# Reshaping a minibinder against pyridoxine 5'-phosphate synthase

The target was bacterial pyridoxine 5'-phosphate synthase.

Target sequence: MSTKLGVNVDHIATIREARKGKEPDPVAAAMIAELAGCNGITAHLREDKRHIQDRDIRLLRGTVTTKLNLEMAPTQAMVQFAINRQPDMVTLVPEVHTELSTEDGLNVSAKIDELAKYIMTLRNNDIQVSVFIDAETEQVKAAKKVGANYVEFNTGKYATAFELGSREEVDREISALQDMTVLAHKYGLNVLAGRGLNYRNVEAVAQIDGIDEIIIGHSIVSRAALVGMERAVKEMIEAIRG

Starting binder: GAEDRYFRKRIADARSQIEGLGIAIRDVRLAFGEGRPDVQATLAYLRRMRARDRADLRATEAEYRRRRS

Co-folded model of the target and the binder:
Amino acid sequence: MSTKLGVNVDHIATIREARKGKEPDPVAAAMIAELAGCNGITAHLREDKRHIQDRDIRLLRGTVTTKLNLEMAPTQAMVQFAINRQPDMVTLVPEVHTELSTEDGLNVSAKIDELAKYIMTLRNNDIQVSVFIDAETEQVKAAKKVGANYVEFNTGKYATAFELGSREEVDREISALQDMTVLAHKYGLNVLAGRGLNYRNVEAVAQIDGIDEIIIGHSIVSRAALVGMERAVKEMIEAIRG
Amino acid sequence: GAEDRYFRKRIADARSQIEGLGIAIRDVRLAFGEGRPDVQATLAYLRRMRARDRADLRATEAEYRRRRS
């Protein structure tokens, strides 16, 4: 089976919020992406609501036919929001106060007791939980310990290595993703990947056995600005297939 | 008061949802036309949701008017 594609619609909302307008609407973009063949919709509700708004999640819940993955910081307020809105999945990501924190995965090993409580609460409400982590043994072990269903490996270092043209670093990052996917499966964790993936670099990640789904936002929205959402999504599905 | 603010927020949220469904319907039609059966099914779903939400909004507005009188 080929690796699935999850489409992140955050940057559709980024464009809308640049002028505080009504367009482009991330709900419309999600419907177009599903009709084009993607396997799920991701949206990140930030505490500062820089792009996605509460209304977007409400409408996405009511209209998405594949699955809705809510990215959020692990806070009590956001856990309650997720329980109220009933996404199919929550992905826990670092709280974003500065742009530096957006490059790193969630440090699960530093907050095991707190995260375990949030994850138990979400799972008791029939919400699957993913943690967005760097592909490191310590974080995979922590993801198992806190009771996550999924890990989403941060592919940012791979993407940076690919962009810089360092074959040695690319090989190292692919090997790390591969090794940590094997470890995650030994712990009974399902595996996703995301961050920095584009039409040129996605194939190598998609070829890693055991990655169920790749989550892509910025690259698809950027392509869509030139060719439309339907074509951008179809082209990414083709790139994933190889 | 608190009750007034509660109803006004509910009404505003409902109107925003209805508007978003309208934009989604328009954009799906522009992107695909209406000839494909899967597109037709998606548009029918969105239109049913909008109709339901409009009815719910009307009921909420009527209740709000009753409480204010």

Every structure and every change in binding described here was predicted, and none was measured.

## The first helix, the loop and their neighbours

The first mutant was G20L+A24L+R36E. In the binder's first helix, G20 had grazed target D25, R55 and L59, and A24 had rested on target A28, while R36 in the loop had formed a salt bridge with target E230. The modelled interaction got far weaker, and no reliable pose emerged. The leucines may have crowded a close fit, or the glutamate may have repelled E230.

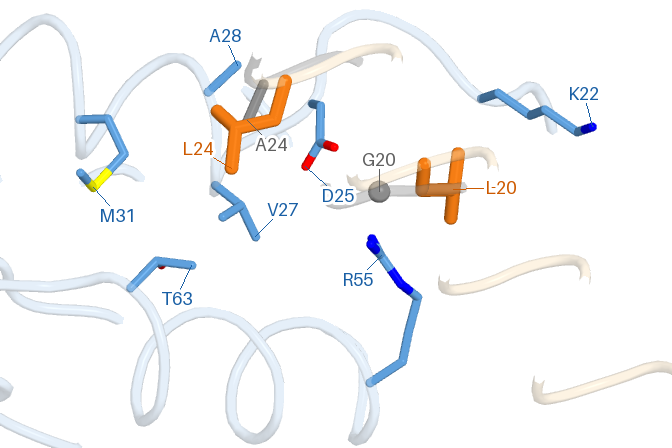
A24L and G20L near target D25, V27, A28 and R55, with old side chains gray, new ones orange and target residues blue. Throughout, dashed lines are the polar contacts of just the one model drawn; the description keeps to bonds found in a majority of the models.

V39Y changed a second-helix valine that had lightly touched target L35. This mutant was predicted to bind more weakly than the start. Its placement was uncertain, so a lack of room for the ring was only a guess.

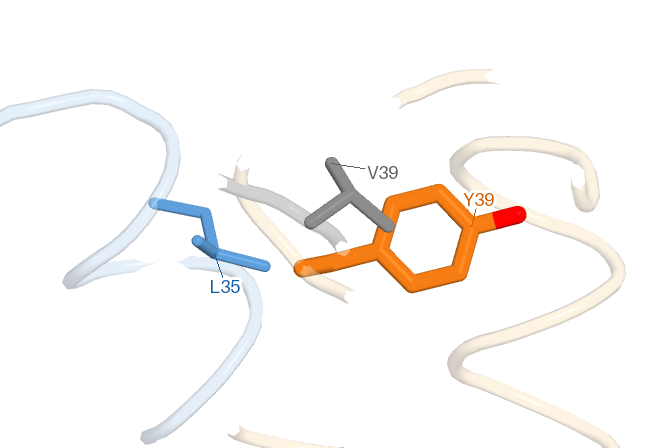
V39Y beside target L35.

D13R replaced a first-helix aspartate that had lain against target R58. It was predicted to weaken binding. There was no dependable pose to inspect, but repulsion between the arginines was a plausible cause.

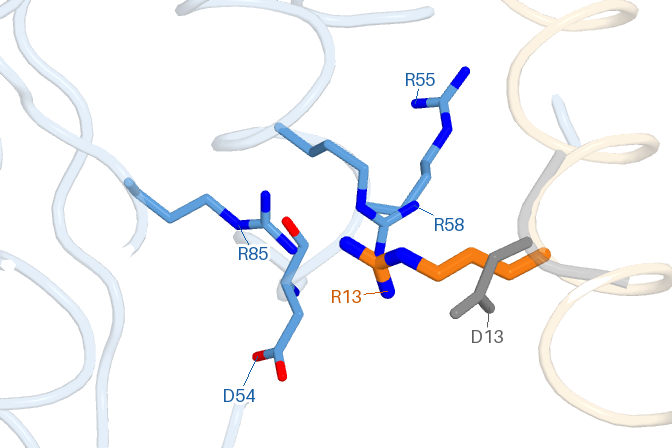
D13R laid onto the earlier design's pose, near target D54, R55, R58 and R85.

In A24M+D27V+D38A, the original A24 and D27 had both leaned on target A28, and D38 had brushed target L35 from the second helix. The modelled interaction became much weaker, with no settled binding geometry. Both mutants that enlarged A24 had now fared badly, suggesting a tight space there, although neither isolated it.

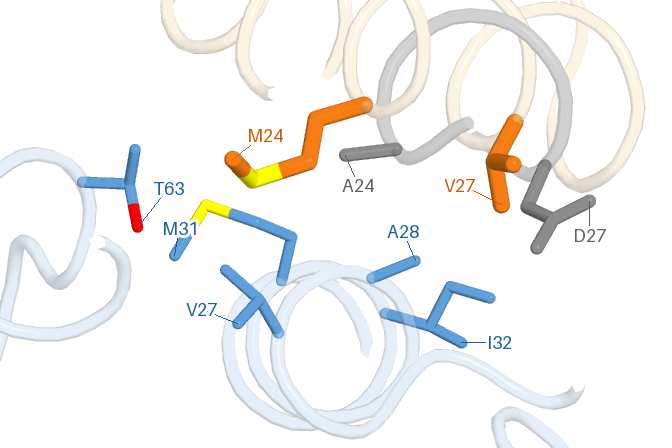
A24M and D27V facing target V27, A28, M31 and I32.

V39I added a single carbon to the valine at the edge of target L35. Predicted binding weakened, and the binder could not be placed reliably. With tyrosine also unfavourable, the position seemed to disfavour extra bulk.

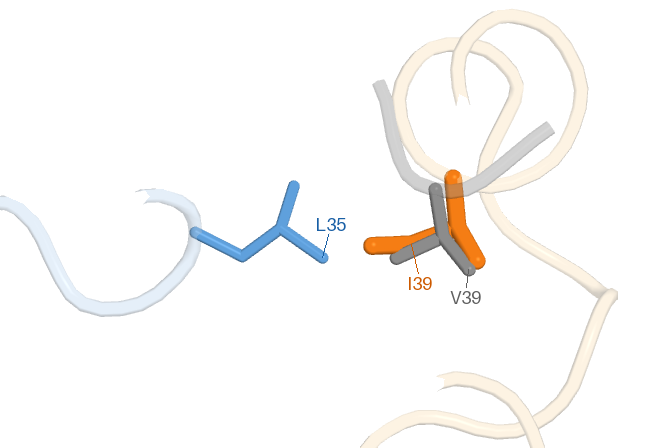
V39I overlaid on the earlier design's pose beside target L35.

## The faces against target D25 and T63

I23A+M49W altered both helices, where I23 had contacted target D25 and M49 had covered target G62 and T63. The pair was predicted to bind far more weakly than the start, still the running best. Without a trustworthy pose, lost packing at position 23 could not be distinguished from crowding at 49.

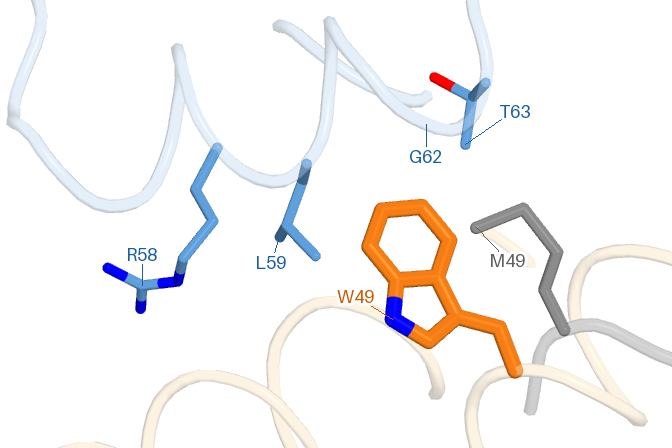
M49W near target R58, L59, G62 and T63.

Y45R replaced a second-helix tyrosine that had hydrogen-bonded to the backbone of target G62 and rested against target T63. The modelled interaction got far stronger, making this the running best. R45 hydrogen-bonded to the T63 backbone, while binder R36 gained a bond to the backbone of target L35 and binder D38 settled against that leucine. Later comparisons also showed R45 in a salt bridge with target E34. A flexible, positive side chain probably suited this mix of backbone carbonyls and a nearby acid.

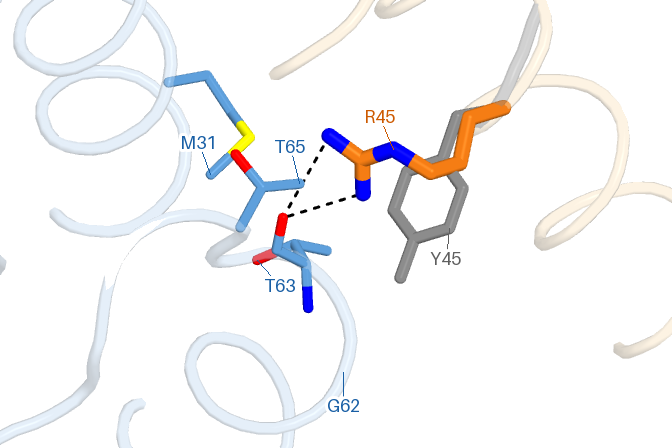
Y45R among target M31, G62, T63 and T65.

G20Q+R52E+D53V was added on top of Y45R. G20 had only skimmed the target, and R52 and D53 in the second helix had made no lasting contact. The mutant was predicted to bind more tightly, and all three replacements were carried forward. Q20 hydrogen-bonded to target D25, R55 and D56 and lay against D25 and L59. V53 just reached target R58 and L59, E52 had no steady partner, and nearby packing shifted, with binder D13 no longer resting on R58. Glutamine's amide can both donate and accept hydrogen bonds, so it plausibly suited this patch of mixed charges, though it was never tested alone.

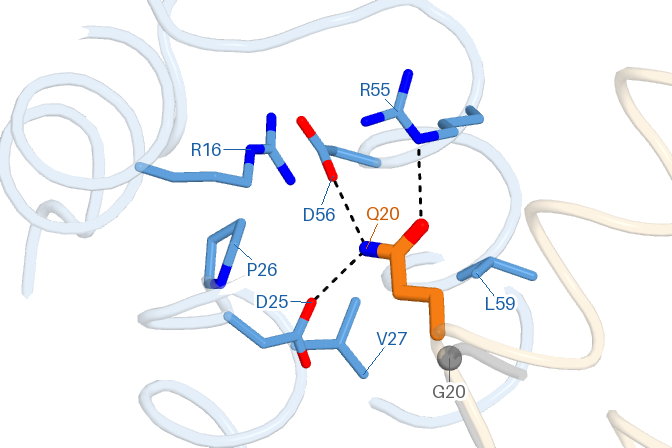
G20Q with target D25, R55, D56 and L59.

## Around target R58, L35 and K22

S16D+Q17W+D38M came next. S16 had grazed target R55, Q17 had lain across target R55 and L59 while hydrogen-bonding to R58, and D38 had contacted target L35. The combination was predicted to weaken binding greatly. W17 still packed there but lacked the hydrogen bond, D16 had no stable contact, and M38 stayed on L35. Binder R45 lost its salt bridge and M49 lost some packing, so the bulky ring may have shifted the second helix.

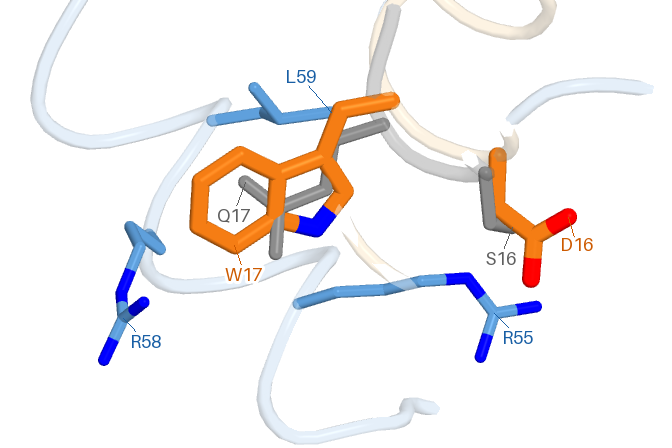
Q17W and S16D opposite target R55, R58 and L59.

Q17E+F32Y changed the same glutamine and a phenylalanine near the end of the first helix, which had nestled against target I32, L35 and E230. The modelled interaction stayed about the same, and neither replacement was kept. E17 formed a salt bridge with target R58, and Y32 retained the ring's packing while adding a hydrogen bond to the I32 backbone. Each apparently preserved the old residue's role.

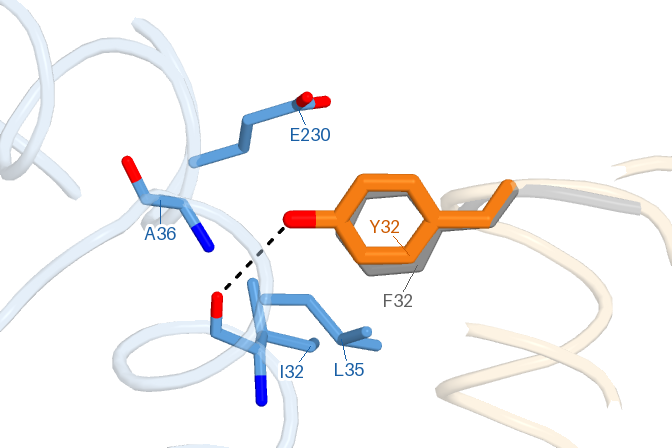
F32Y against target I32, L35, A36 and E230.

E19D shortened a first-helix acid that had lain against target K22 in a salt bridge. Predicted binding was essentially unchanged, so E19 stayed. Aspartate made the same contacts, suggesting that the flexible lysine could accommodate either length.

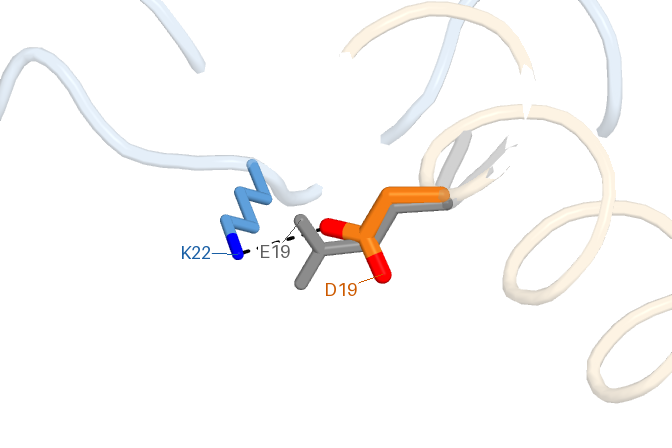
E19D next to target K22.

## The middle of the interface

L46T replaced a second-helix leucine seated on target M31 and T63. The modelled interaction got weaker. T46 reached only M31, binder M49 also lost T63, and R45 lost its salt bridge to target E34. Threonine's polar hydroxyl may have been a poor match for this largely nonpolar spot.

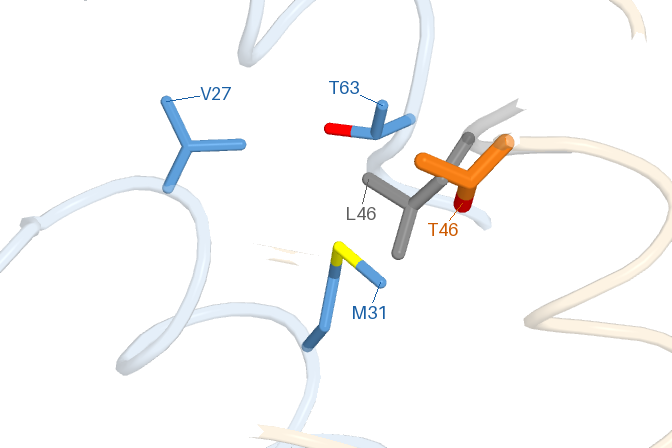
L46T near target V27, M31 and T63.

Q17E+Q20A+R45F changed the binder's hydrogen-bonding partners for target R58, the D25/R55/D56 patch and the T63 backbone, respectively. It was predicted to bind more weakly than the running best. E17 paired with R58, but A20 hardly reached the target, and F45 lay on target G62 and T63 without arginine's polar bonds. Since Q17E had been tolerated alongside F32Y, the losses at 20 and 45 were the likelier causes.

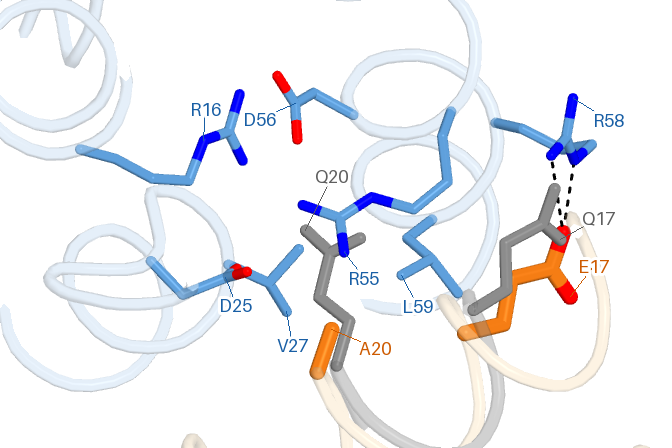
Q20A and Q17E facing target D25, R55, D56, R58 and L59.

Q20L+L21V+L46F involved Q20 in its polar patch, L21 on target L59, and L46 on target M31 and T63. Together they were predicted to weaken binding sharply. L20 touched target K22 and L59 without hydrogen bonds, V21 scarcely met L59, and the R45 salt bridge disappeared. F46 added contact with target V27, but that packing apparently could not offset the losses.

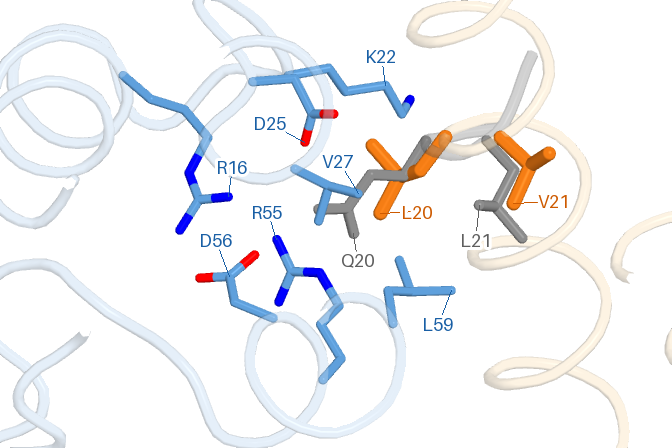
Q20L and L21V near target K22, D25, V27, R55 and L59.

A14L+L21M changed two first-helix residues: A14 had lacked a steady contact, and L21 had rested on target L59. The modelled interaction got stronger, and both replacements joined the running best. M21 kept L59 and extended to target V27, while L14 only brushed target R58. Methionine's longer, unbranched chain probably fitted this hydrophobic surface better, although a contribution from L14 could not be excluded.

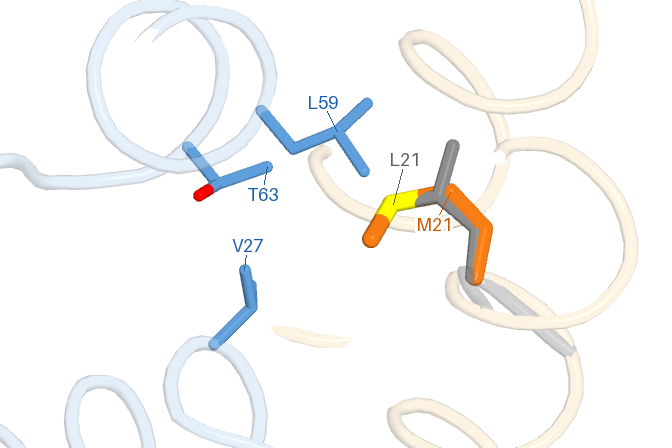
L21M with target V27, L59 and T63.

## The patches at target R55 and M31

Q17W was then made alone, replacing the glutamine that had spanned target R55 and L59 and bonded to R58. This mutant was predicted to bind far more weakly. W17 lay against R55 and R58 with no hydrogen bond, and binder M21 lost target V27, R45 its salt bridge, and M49 its contact with R58. Tryptophan was thus enough to cause a large predicted loss, perhaps by disturbing how both helices sat.

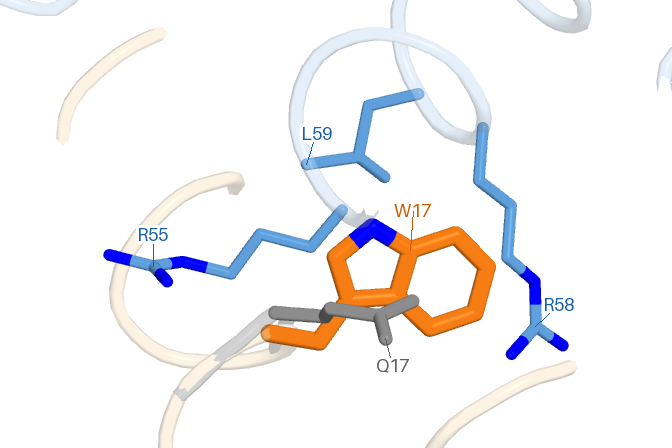
Q17W beside target R55, R58 and L59.

L46V shortened the leucine on target M31 and T63. The modelled interaction held about level, and leucine was retained. V46 touched only M31, as threonine had. Because valine and threonine are similar in shape, polarity seemed a better explanation than size for the L46T result.

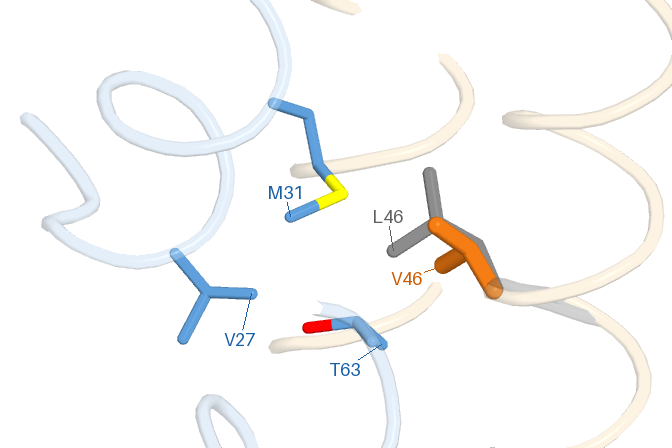
L46V opposite target V27, M31 and T63.

In L14E+Q17W+V53Q, the old L14 had grazed target R58, V53 had grazed R58 and L59, and Q17 had held its hydrogen bond to R58. The set was predicted to weaken binding substantially. Neither E14 nor Q53 made a lasting contact, and W17 pressed on target R55, R58 and L59 without that bond. The R45 salt bridge vanished, as in every Q17W mutant, making tryptophan the likely main cause.

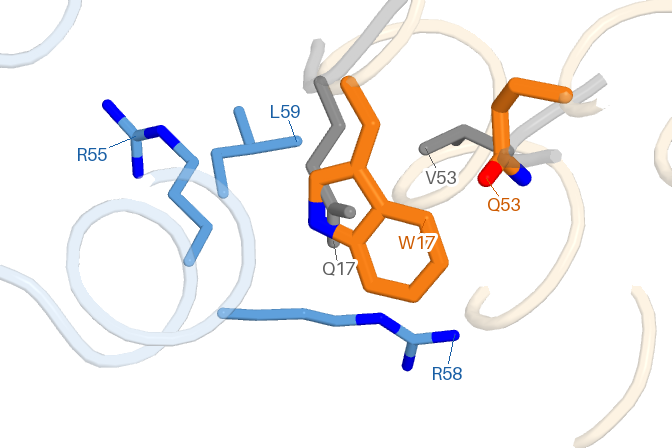
Q17W and V53Q around target R55, R58 and L59.

## The interface as a whole

The best design overall was A14L+G20Q+L21M+Y45R+R52E+D53V. It had a confidently modelled interface and was predicted to bind far more tightly than the start.

Final binder: GAEDRYFRKRIADLRSQIEQMGIAIRDVRLAFGEGRPDVQATLARLRRMRAEVRADLRATEAEYRRRRS

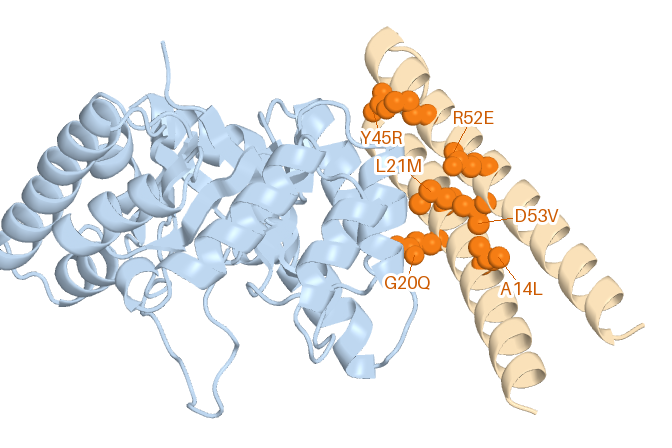
The whole final complex, with the target pale blue, the binder pale orange and side chains that differ from the start as orange spheres.

The predictions favoured well-placed polar side chains around a hydrophobic middle. Arginine at binder position 45, reaching target E34 and the T63 backbone, had the clearest support. Glutamine at 20, bonding to target D25, R55 and D56, and methionine at 21, on target V27 and L59, were favoured within combinations. Position 17 suited a polar partner for target R58, either glutamine or apparently glutamate. Position 19 accepted either acid opposite target K22, position 32 phenylalanine or tyrosine against target I32 and L35, and position 46 leucine or valine on target M31.

The predictions disfavoured tryptophan at binder position 17, arginine at 13, threonine at 46, and the larger isoleucine or tyrosine at 39. Less directly, through combined replacements, they also favoured keeping position 24 small and keeping nonpolar side chains out of position 20.